Interviewer: What surface does this minibinder cover on its target, thioredoxin? Here are the starting sequences.

Target: MLRTNLTHILSEQEHAKLLQENENVMVCCGRMGPMCIPVYEVMEELENEYPHVKFADMEFDIPDARVIRDLPECRNFAGLPFVVYYKNGKVVKATSSIQSRDQITSILDQYFGQEVKETATK

Binder: GDEELSPEERSLYFRFQDATFKVIIERAKKGDPDAQEAYRVLRENPELPEEFYREFRREWLAAGGEMTPEITPEDVEPAARRFYRRFLRRLQ

Predicted starting complex, target first:
Amino acid sequence: MLRTNLTHILSEQEHAKLLQENENVMVCCGRMGPMCIPVYEVMEELENEYPHVKFADMEFDIPDARVIRDLPECRNFAGLPFVVYYKNGKVVKATSSIQSRDQITSILDQYFGQEVKETATK
Amino acid sequence: GDEELSPEERSLYFRFQDATFKVIIERAKKGDPDAQEAYRVLRENPELPEEFYREFRREWLAAGGEMTPEITPEDVEPAARRFYRRFLRRLQ
């Protein structure tokens, strides 16, 4: 289990359930290594800013992480973490290796936007 | 790229990457200015880590280096230090 404050996906079943229950999902699949930790830290910071996005991690080396390791979108990745963005259970973006806060928020804004803000029109 | 790694080979390669970056971190903590710059550059330029590790892997293997589950920062440190200094000079 990764030493983060994020939701941990521990199995293929938990991965599937999380995708079924949440429209917008960002999963960071990695280790407790120096290229992954800064990404987990950014995700923890962003949870309050992106309440419409479910953030989670998954340990790269567990057998069930094949649901990410073997994705066609990740086939040529040459660095951890593998980060996958899902909309309605489908991959919309994947990145490898360390990512800055700005790179992550740009992706979140592009694919997951501000759809939730329409409730304030009364 | 044009080279396919098995899942096992890729996992070992990622352990090699971790060992290499740990060298950079520990040297930077000790005040090595090249390590401090390498740490900053790799953290701040997300397009560079793949190029960095691909080139270092090629050099490591060409010199007879191995990628094992037991690889440590100490194993790679001399080669990693020479490599990140050269890598930084090339970036100007």

Designer: Mostly loops: Arg31 to Met35, Phe60 and Asp61, the stretch around Ala78, and another around Ile98. They offer nonpolar side chains, exposed backbone and a few charges. The 92-residue binder lays its first helix across them, with further contacts from its second and third. All structures and outcomes here come from computation, not measurement. Each mutant is compared with the template, meaning the best design so far.

Interviewer: How does Arg10Glu/Ser11Thr, in the binder's first helix, fare?

Designer: It scores far below the template. Arg10 normally hydrogen-bonds to the backbone of target Arg69, Cys74 and Arg75 and rests against Phe82, while binder Ser11 hydrogen-bonds to target Arg31. The mutant cannot be placed reliably. Glutamate probably suits backbone carbonyls poorly, but either change could be responsible.

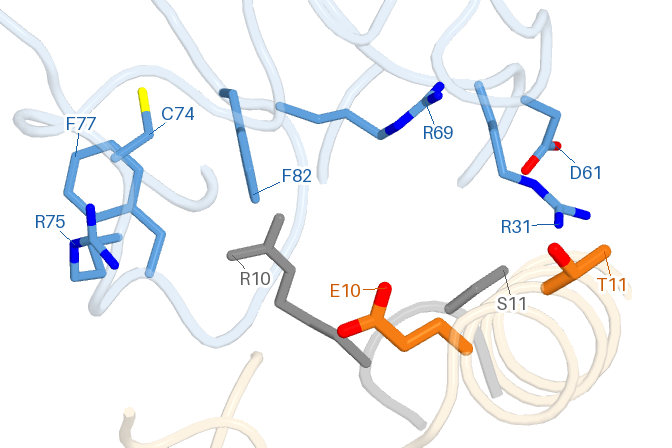
Arg10Glu/Ser11Thr, with old side chains in gray, new ones in orange, and target residues including Arg31, Cys74 and Arg75 in blue. Only one of the repeated predictions is pictured each time, with dashes for its possible hydrogen bonds; the text follows the consensus of the predictions, so the two can differ.

Interviewer: What about Pro49Arg, in the third helix?

Designer: It scores far above the template and takes its place. Proline touches only target Met35. Arginine keeps that contact, lies against Ile98, and hydrogen-bonds to Ser97 and the Ile98 backbone, so its reach and donor groups plausibly explain the gain. Elsewhere, binder Arg15 gains a salt bridge to target Asp61, and binder Pro46 leaves target Gln103.

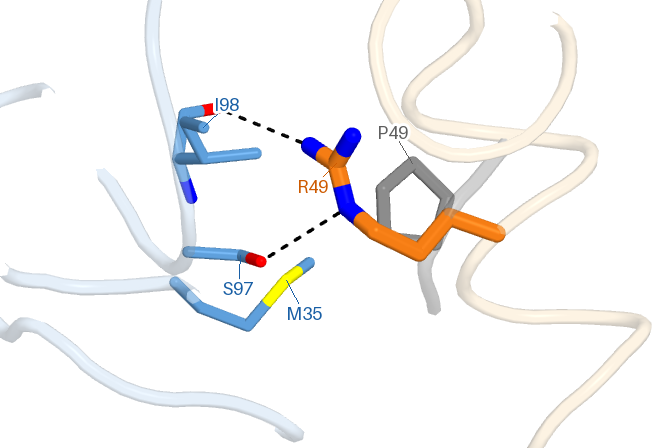
Pro49Arg with target Met35, Ser97 and Ile98.

Interviewer: And Phe14Val/Arg15Lys, back in the first helix?

Designer: That pair is predicted to be very damaging. Phe14 nestles among target Phe60, Ala78, Gly79, Leu80 and Phe82, while binder Arg15 pairs with target Asp61 and lies against the like-charged Arg31. No dependable arrangement emerges for the mutant. I suspect the lost ring, though the pair cannot isolate it.

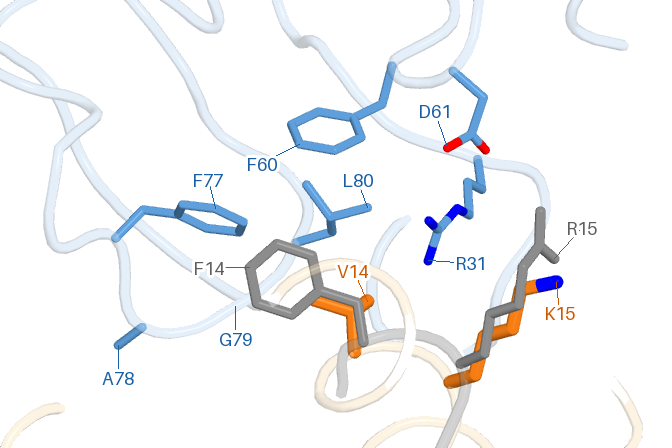
Phe14Val/Arg15Lys near target Arg31, Phe60, Asp61 and Leu80.

Interviewer: What does Tyr53Phe do in the third helix?

Designer: It is superior by the score and is carried forward. Either ring sits against target Met35, and dropping the hydroxyl may suit that nonpolar neighbour, although the contacts don't settle why. Binder Gln17 also picks up a contact with that methionine, while binder Arg49 gives one up.

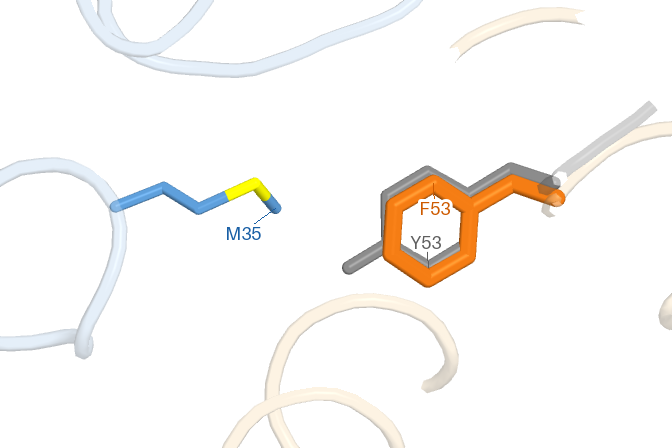
Tyr53Phe beside target Met35.

Interviewer: Suppose Phe14Val comes alone?

Designer: It scores far below the template, with no trustworthy placement on the target. This change is therefore damaging even without Arg15Lys. Valine is hydrophobic, but probably too short to span the surface from target Phe60 to Phe82 as the ring does.

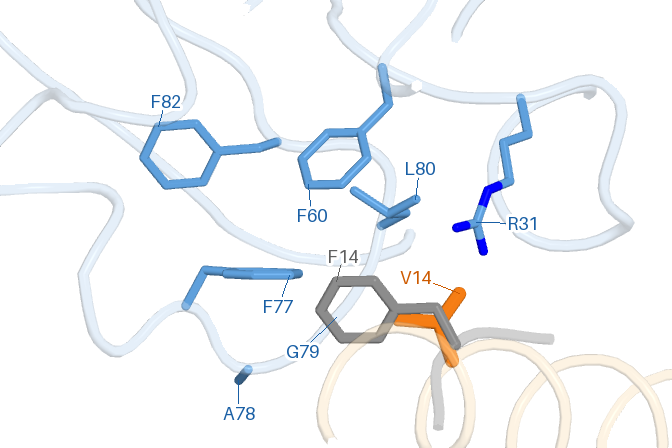
Phe14Val among target Phe60, Ala78, Leu80 and Phe82.

Interviewer: How about a different ring, with Phe14His?

Designer: That is also far inferior by the score, and its position on the target is unresolved. Histidine is smaller and more polar than phenylalanine, which suggests that this largely nonpolar patch needs more than a flat shape.

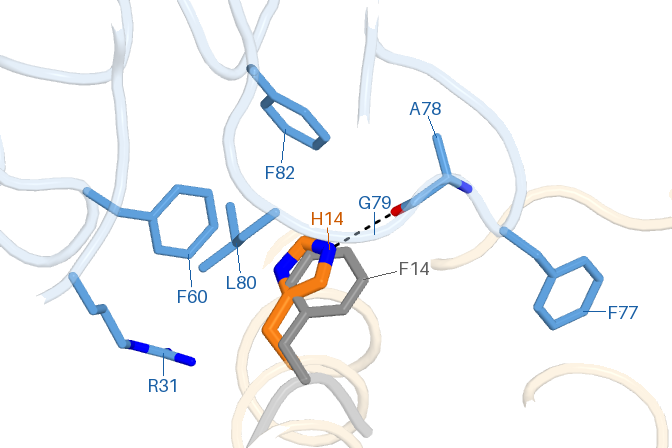
Phe14His with target Phe60, Gly79, Leu80 and Phe82.

Interviewer: What happens a helical turn along, with Gln17Thr?

Designer: The prediction is that it is severely damaging. Gln17 touches target Met35 and hydrogen-bonds to the Ala78 backbone, whereas the mutant yields no convincing complex. Threonine is polar too, but likely cannot reach that backbone, and its branching is less comfortable in a helix.

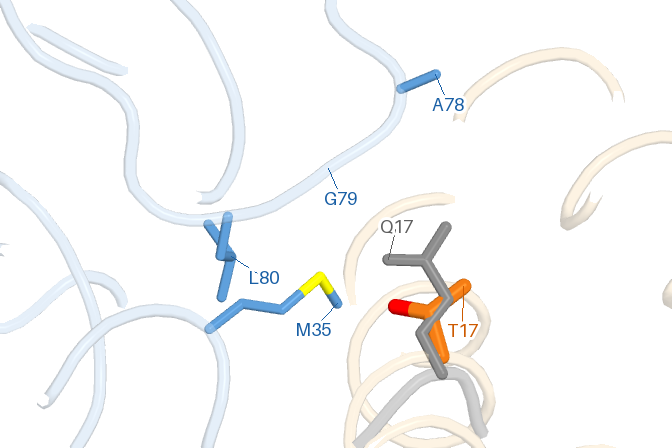
Gln17Thr near target Met35, Ala78, Gly79 and Leu80.

Interviewer: And Arg15Trp/Lys22Gly, in the same helix?

Designer: The pair is predicted to be advantageous, and both changes enter the template. Trp15 still lies against target Arg31, giving up the salt bridge to Asp61 but no longer crowding one positive charge against another. Gly22 only grazes target Pro34, where lysine made fuller contact, and binder Gln17 loses touch with target Met35. An aromatic face suits arginine, which may explain the gain, but neither change can be credited separately.

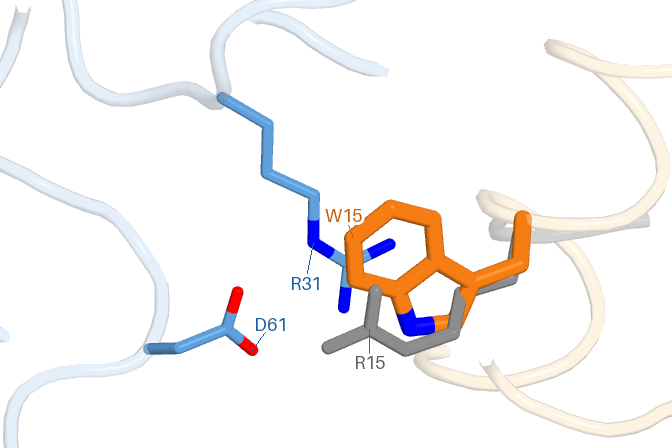
Arg15Trp with target Arg31 and Asp61.

Interviewer: Between those positions, how does Asp18Leu do?

Designer: It scores far below the template. Asp18 sits against target Pro34, and with leucine the binding geometry becomes uncertain. In the starting design the aspartate also forms a salt bridge with target Arg31, but this template lacks it. A small polar residue may simply fit better here.

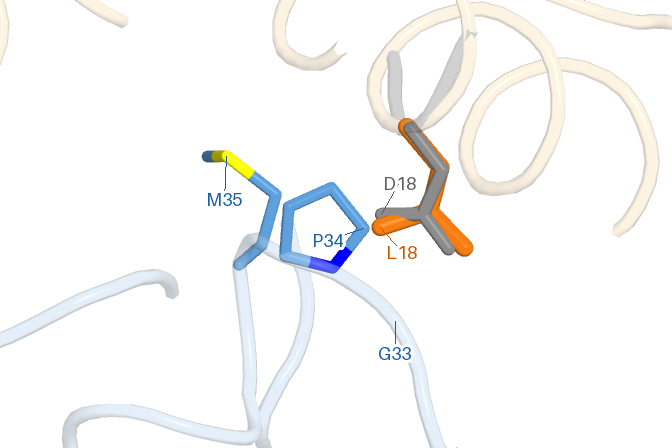
Asp18Leu, laid onto the template's pose, with target Gly33, Pro34 and Met35.

Interviewer: What of Ile25Tyr/Arg49Gln, spanning the first and third helices?

Designer: By the score it is inferior. Ile25 just brushes target Pro34, and tyrosine finds no lasting contact. Gln49 keeps the hydrogen bond to target Ser97 but loses both the packing and the backbone bond at Ile98. Binder Asp18 gains contacts with target Gly33 and Met35, while binder Glu50 leaves target Ala78. Releasing Ile98 is a plausible cost, though the tyrosine may contribute.

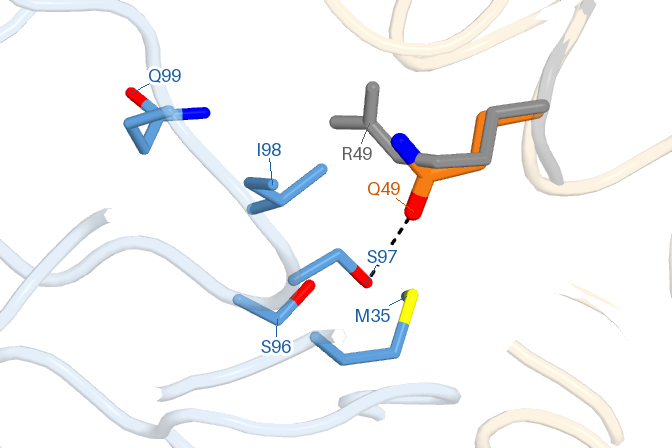
Arg49Gln with target Met35, Ser97 and Ile98.

Interviewer: Does Glu50Gln, in the third helix, make a difference?

Designer: It scores about level, so the template stays. Glutamate rests on target Ala78 and glutamine has no stable partner, suggesting that neither this contact nor the charge matters much.

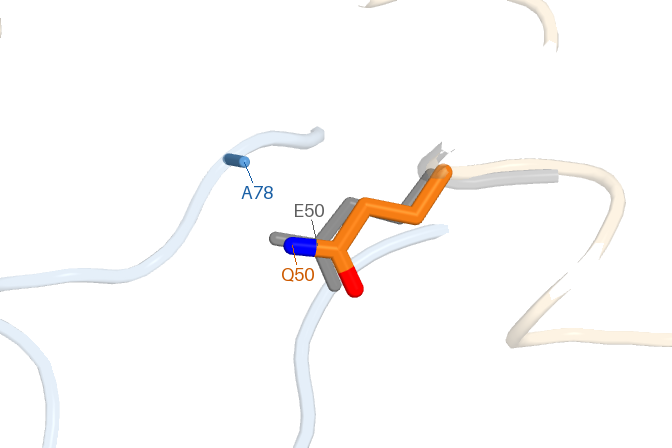
Glu50Gln beside target Ala78.

Interviewer: And Glu3Asn/Phe53Ile?

Designer: That mutant is far inferior by the score. Position 3, in a binder loop, has no persistent target contact either way. Ile53 loses the ring's contact with target Met35. Binder Arg49 now touches that methionine, but it and binder Arg43 both let go of target Ile98. The missing ring seems the likelier cause, although it isn't isolated.

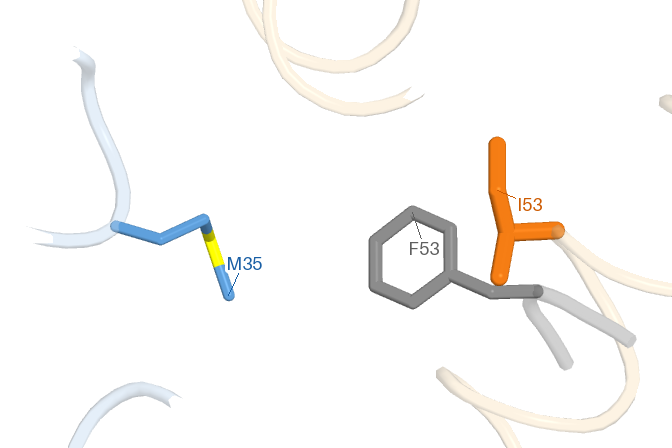
Phe53Ile next to target Met35.

Interviewer: How does Trp15Tyr compare?

Designer: It is predicted to be tolerated, with no clear gain, so tryptophan remains. Tyrosine also lies against target Arg31, and either aromatic face appears adequate. Added contacts from binder Phe21 to target Ile98 and from binder Arg49 to target Ser97 bring no evident benefit.

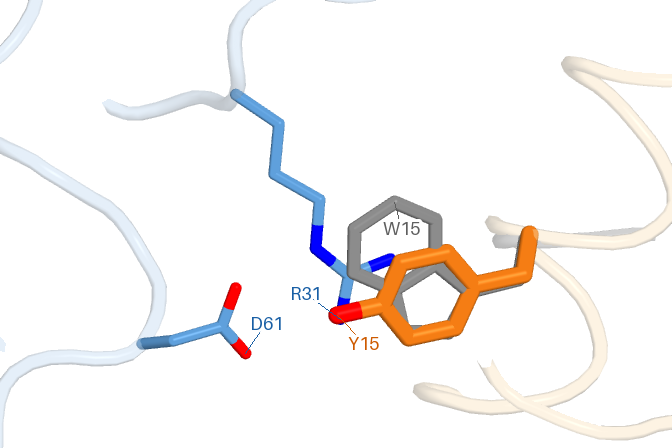
Trp15Tyr with target Arg31 and Asp61.

Interviewer: What about Arg10Met?

Designer: It scores much like the template, which is kept. Arg10 here hydrogen-bonds to the backbone of target Cys74, Arg75 and Phe77 and touches Phe82, whereas methionine just leans on Ala78. Those bonds look important yet seem dispensable, perhaps because water can satisfy exposed backbone about as well.

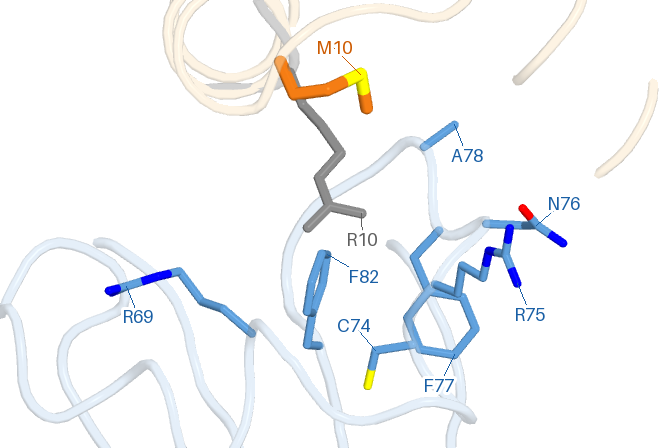
Arg10Met near target Cys74, Arg75, Phe77, Ala78 and Phe82.

Interviewer: And Tyr13Phe, also in the first helix?

Designer: The score is essentially unchanged, and tyrosine stays. Both rings only skim target Ala78, so the hydroxyl apparently has little to do at the interface.

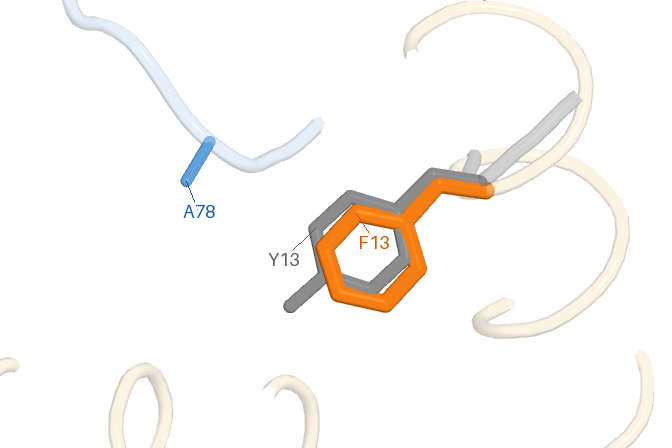
Tyr13Phe beside target Ala78.

Interviewer: What does Phe14Gln give?

Designer: A mutant that scores far below the template. The ring's packing around target Phe60 and Leu80 gives way to a poorly defined complex. Taken with valine and histidine, glutamine points to a need for both bulk and nonpolar character here.

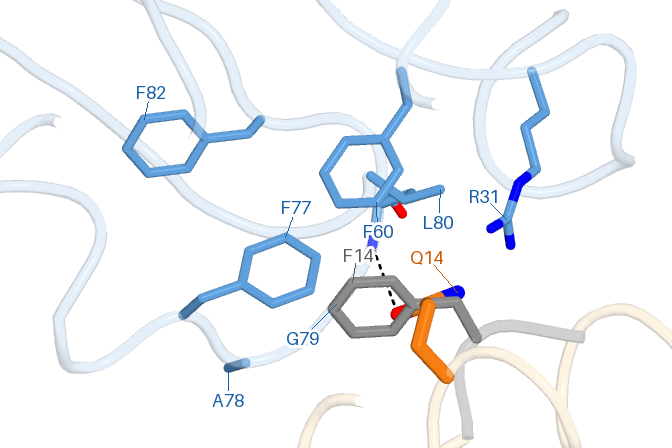
Phe14Gln among target Phe60, Ala78, Leu80 and Phe82.

Interviewer: How about Asp18Met/Phe21Trp, further along that helix?

Designer: Together they are predicted to be highly damaging. Both original residues touch target Pro34, and binder Phe21 also meets target Met35. The mutant has no reliable docking position. Larger side chains may crowd this loop, and Asp18Leu suggests that losing aspartate could suffice, so the tryptophan's own effect is unknown.

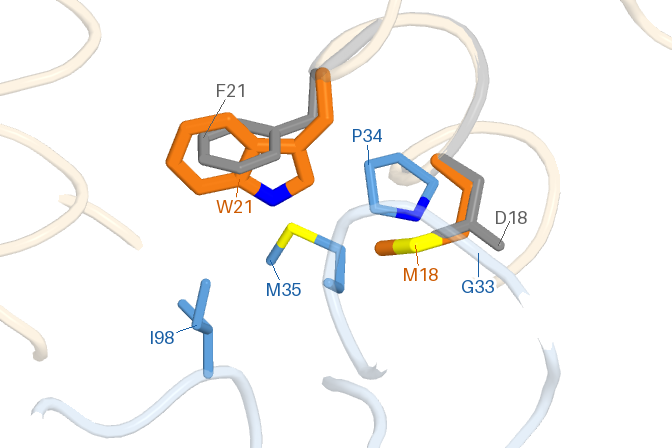
Asp18Met/Phe21Trp, laid onto the template's pose, with target Gly33, Pro34, Met35 and Ile98.

Interviewer: And Ser11Trp?

Designer: It comes out far inferior by the score. Ser11 hydrogen-bonds to target Arg31 through both side chain and backbone. Tryptophan loses those bonds and makes only glancing contact with target Arg31 and Phe60, while binder Glu50 slips off target Ala78. The site seems to suit a small polar group.

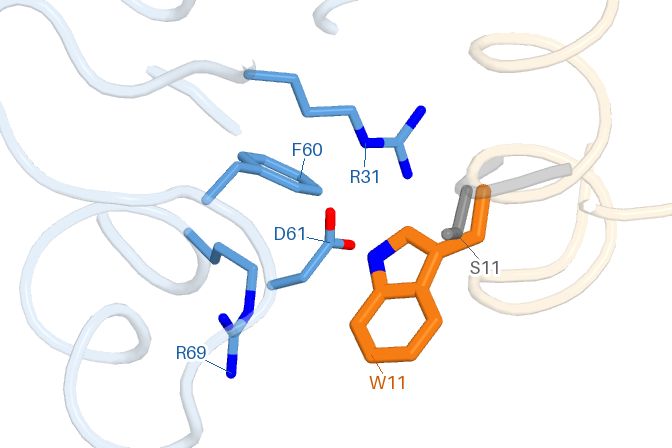
Ser11Trp with target Arg31, Phe60, Asp61 and Arg69.

Interviewer: What happens with Glu3Lys/Arg10His?

Designer: The pair is predicted to be tolerated, scoring about even, and the template stands. Position 3 still has no settled target contact. His10 gives up arginine's backbone bonds and scarcely reaches target Phe77, while binder Phe21 gains contact with target Ile98. As with methionine, arginine appears replaceable, so the damage from Arg10Glu/Ser11Thr more likely reflects the negative charge, the threonine, or both.

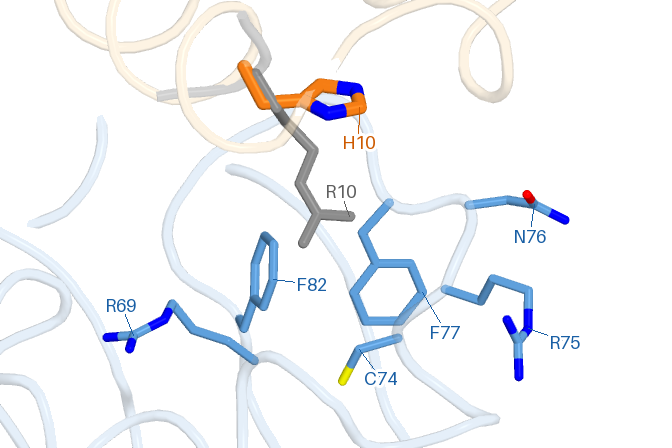
Arg10His near target Cys74, Arg75, Phe77 and Phe82.

Interviewer: Which design is best overall?

Designer: The one carrying Arg15Trp/Lys22Gly/Pro49Arg/Tyr53Phe. It scores far above the start, and its interface is predicted with confidence.

Its sequence is: GDEELSPEERSLYFWFQDATFGVIIERAKKGDPDAQEAYRVLRENPELREEFFREFRREWLAAGGEMTPEITPEDVEPAARRFYRRFLRRLQ

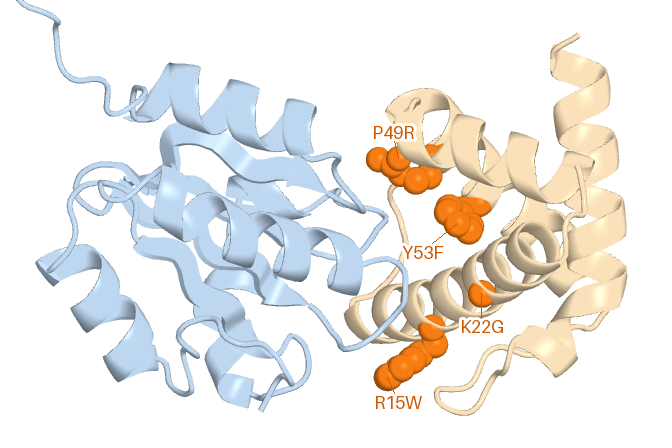
The whole final complex, with the target in pale blue, the binder in pale orange, and side chains that differ from the start as orange spheres.

Interviewer: So what does this target want from a binder?

Designer: In the first helix, the predictions favor phenylalanine at 14, against the target's Phe60 and the stretch from Ala78 to Phe82. Around it they favor polar residues of particular sizes: serine at 11 for target Arg31, glutamine at 17 to reach the target's Ala78 backbone, and aspartate at 18 beside target Pro34. Tryptophan or tyrosine at 15 suits target Arg31, though both appear only alongside glycine at 22. Binder Phe21 covers target Pro34 and Met35, but is never changed alone.

In the third helix, they favor arginine at 49, long enough to bond with target Ser97 and Ile98, and phenylalanine at 53 against target Met35. Binder positions 3, 10, 13 and 50 allow some variation.

The changes to avoid, by these predictions, are a smaller or more polar residue at 14, a shorter one at 17, a bulky one at 11 and a larger hydrophobic one at 18. Removing the ring at 53 or placing an acid at 10 also looks risky, although that evidence comes only from paired changes.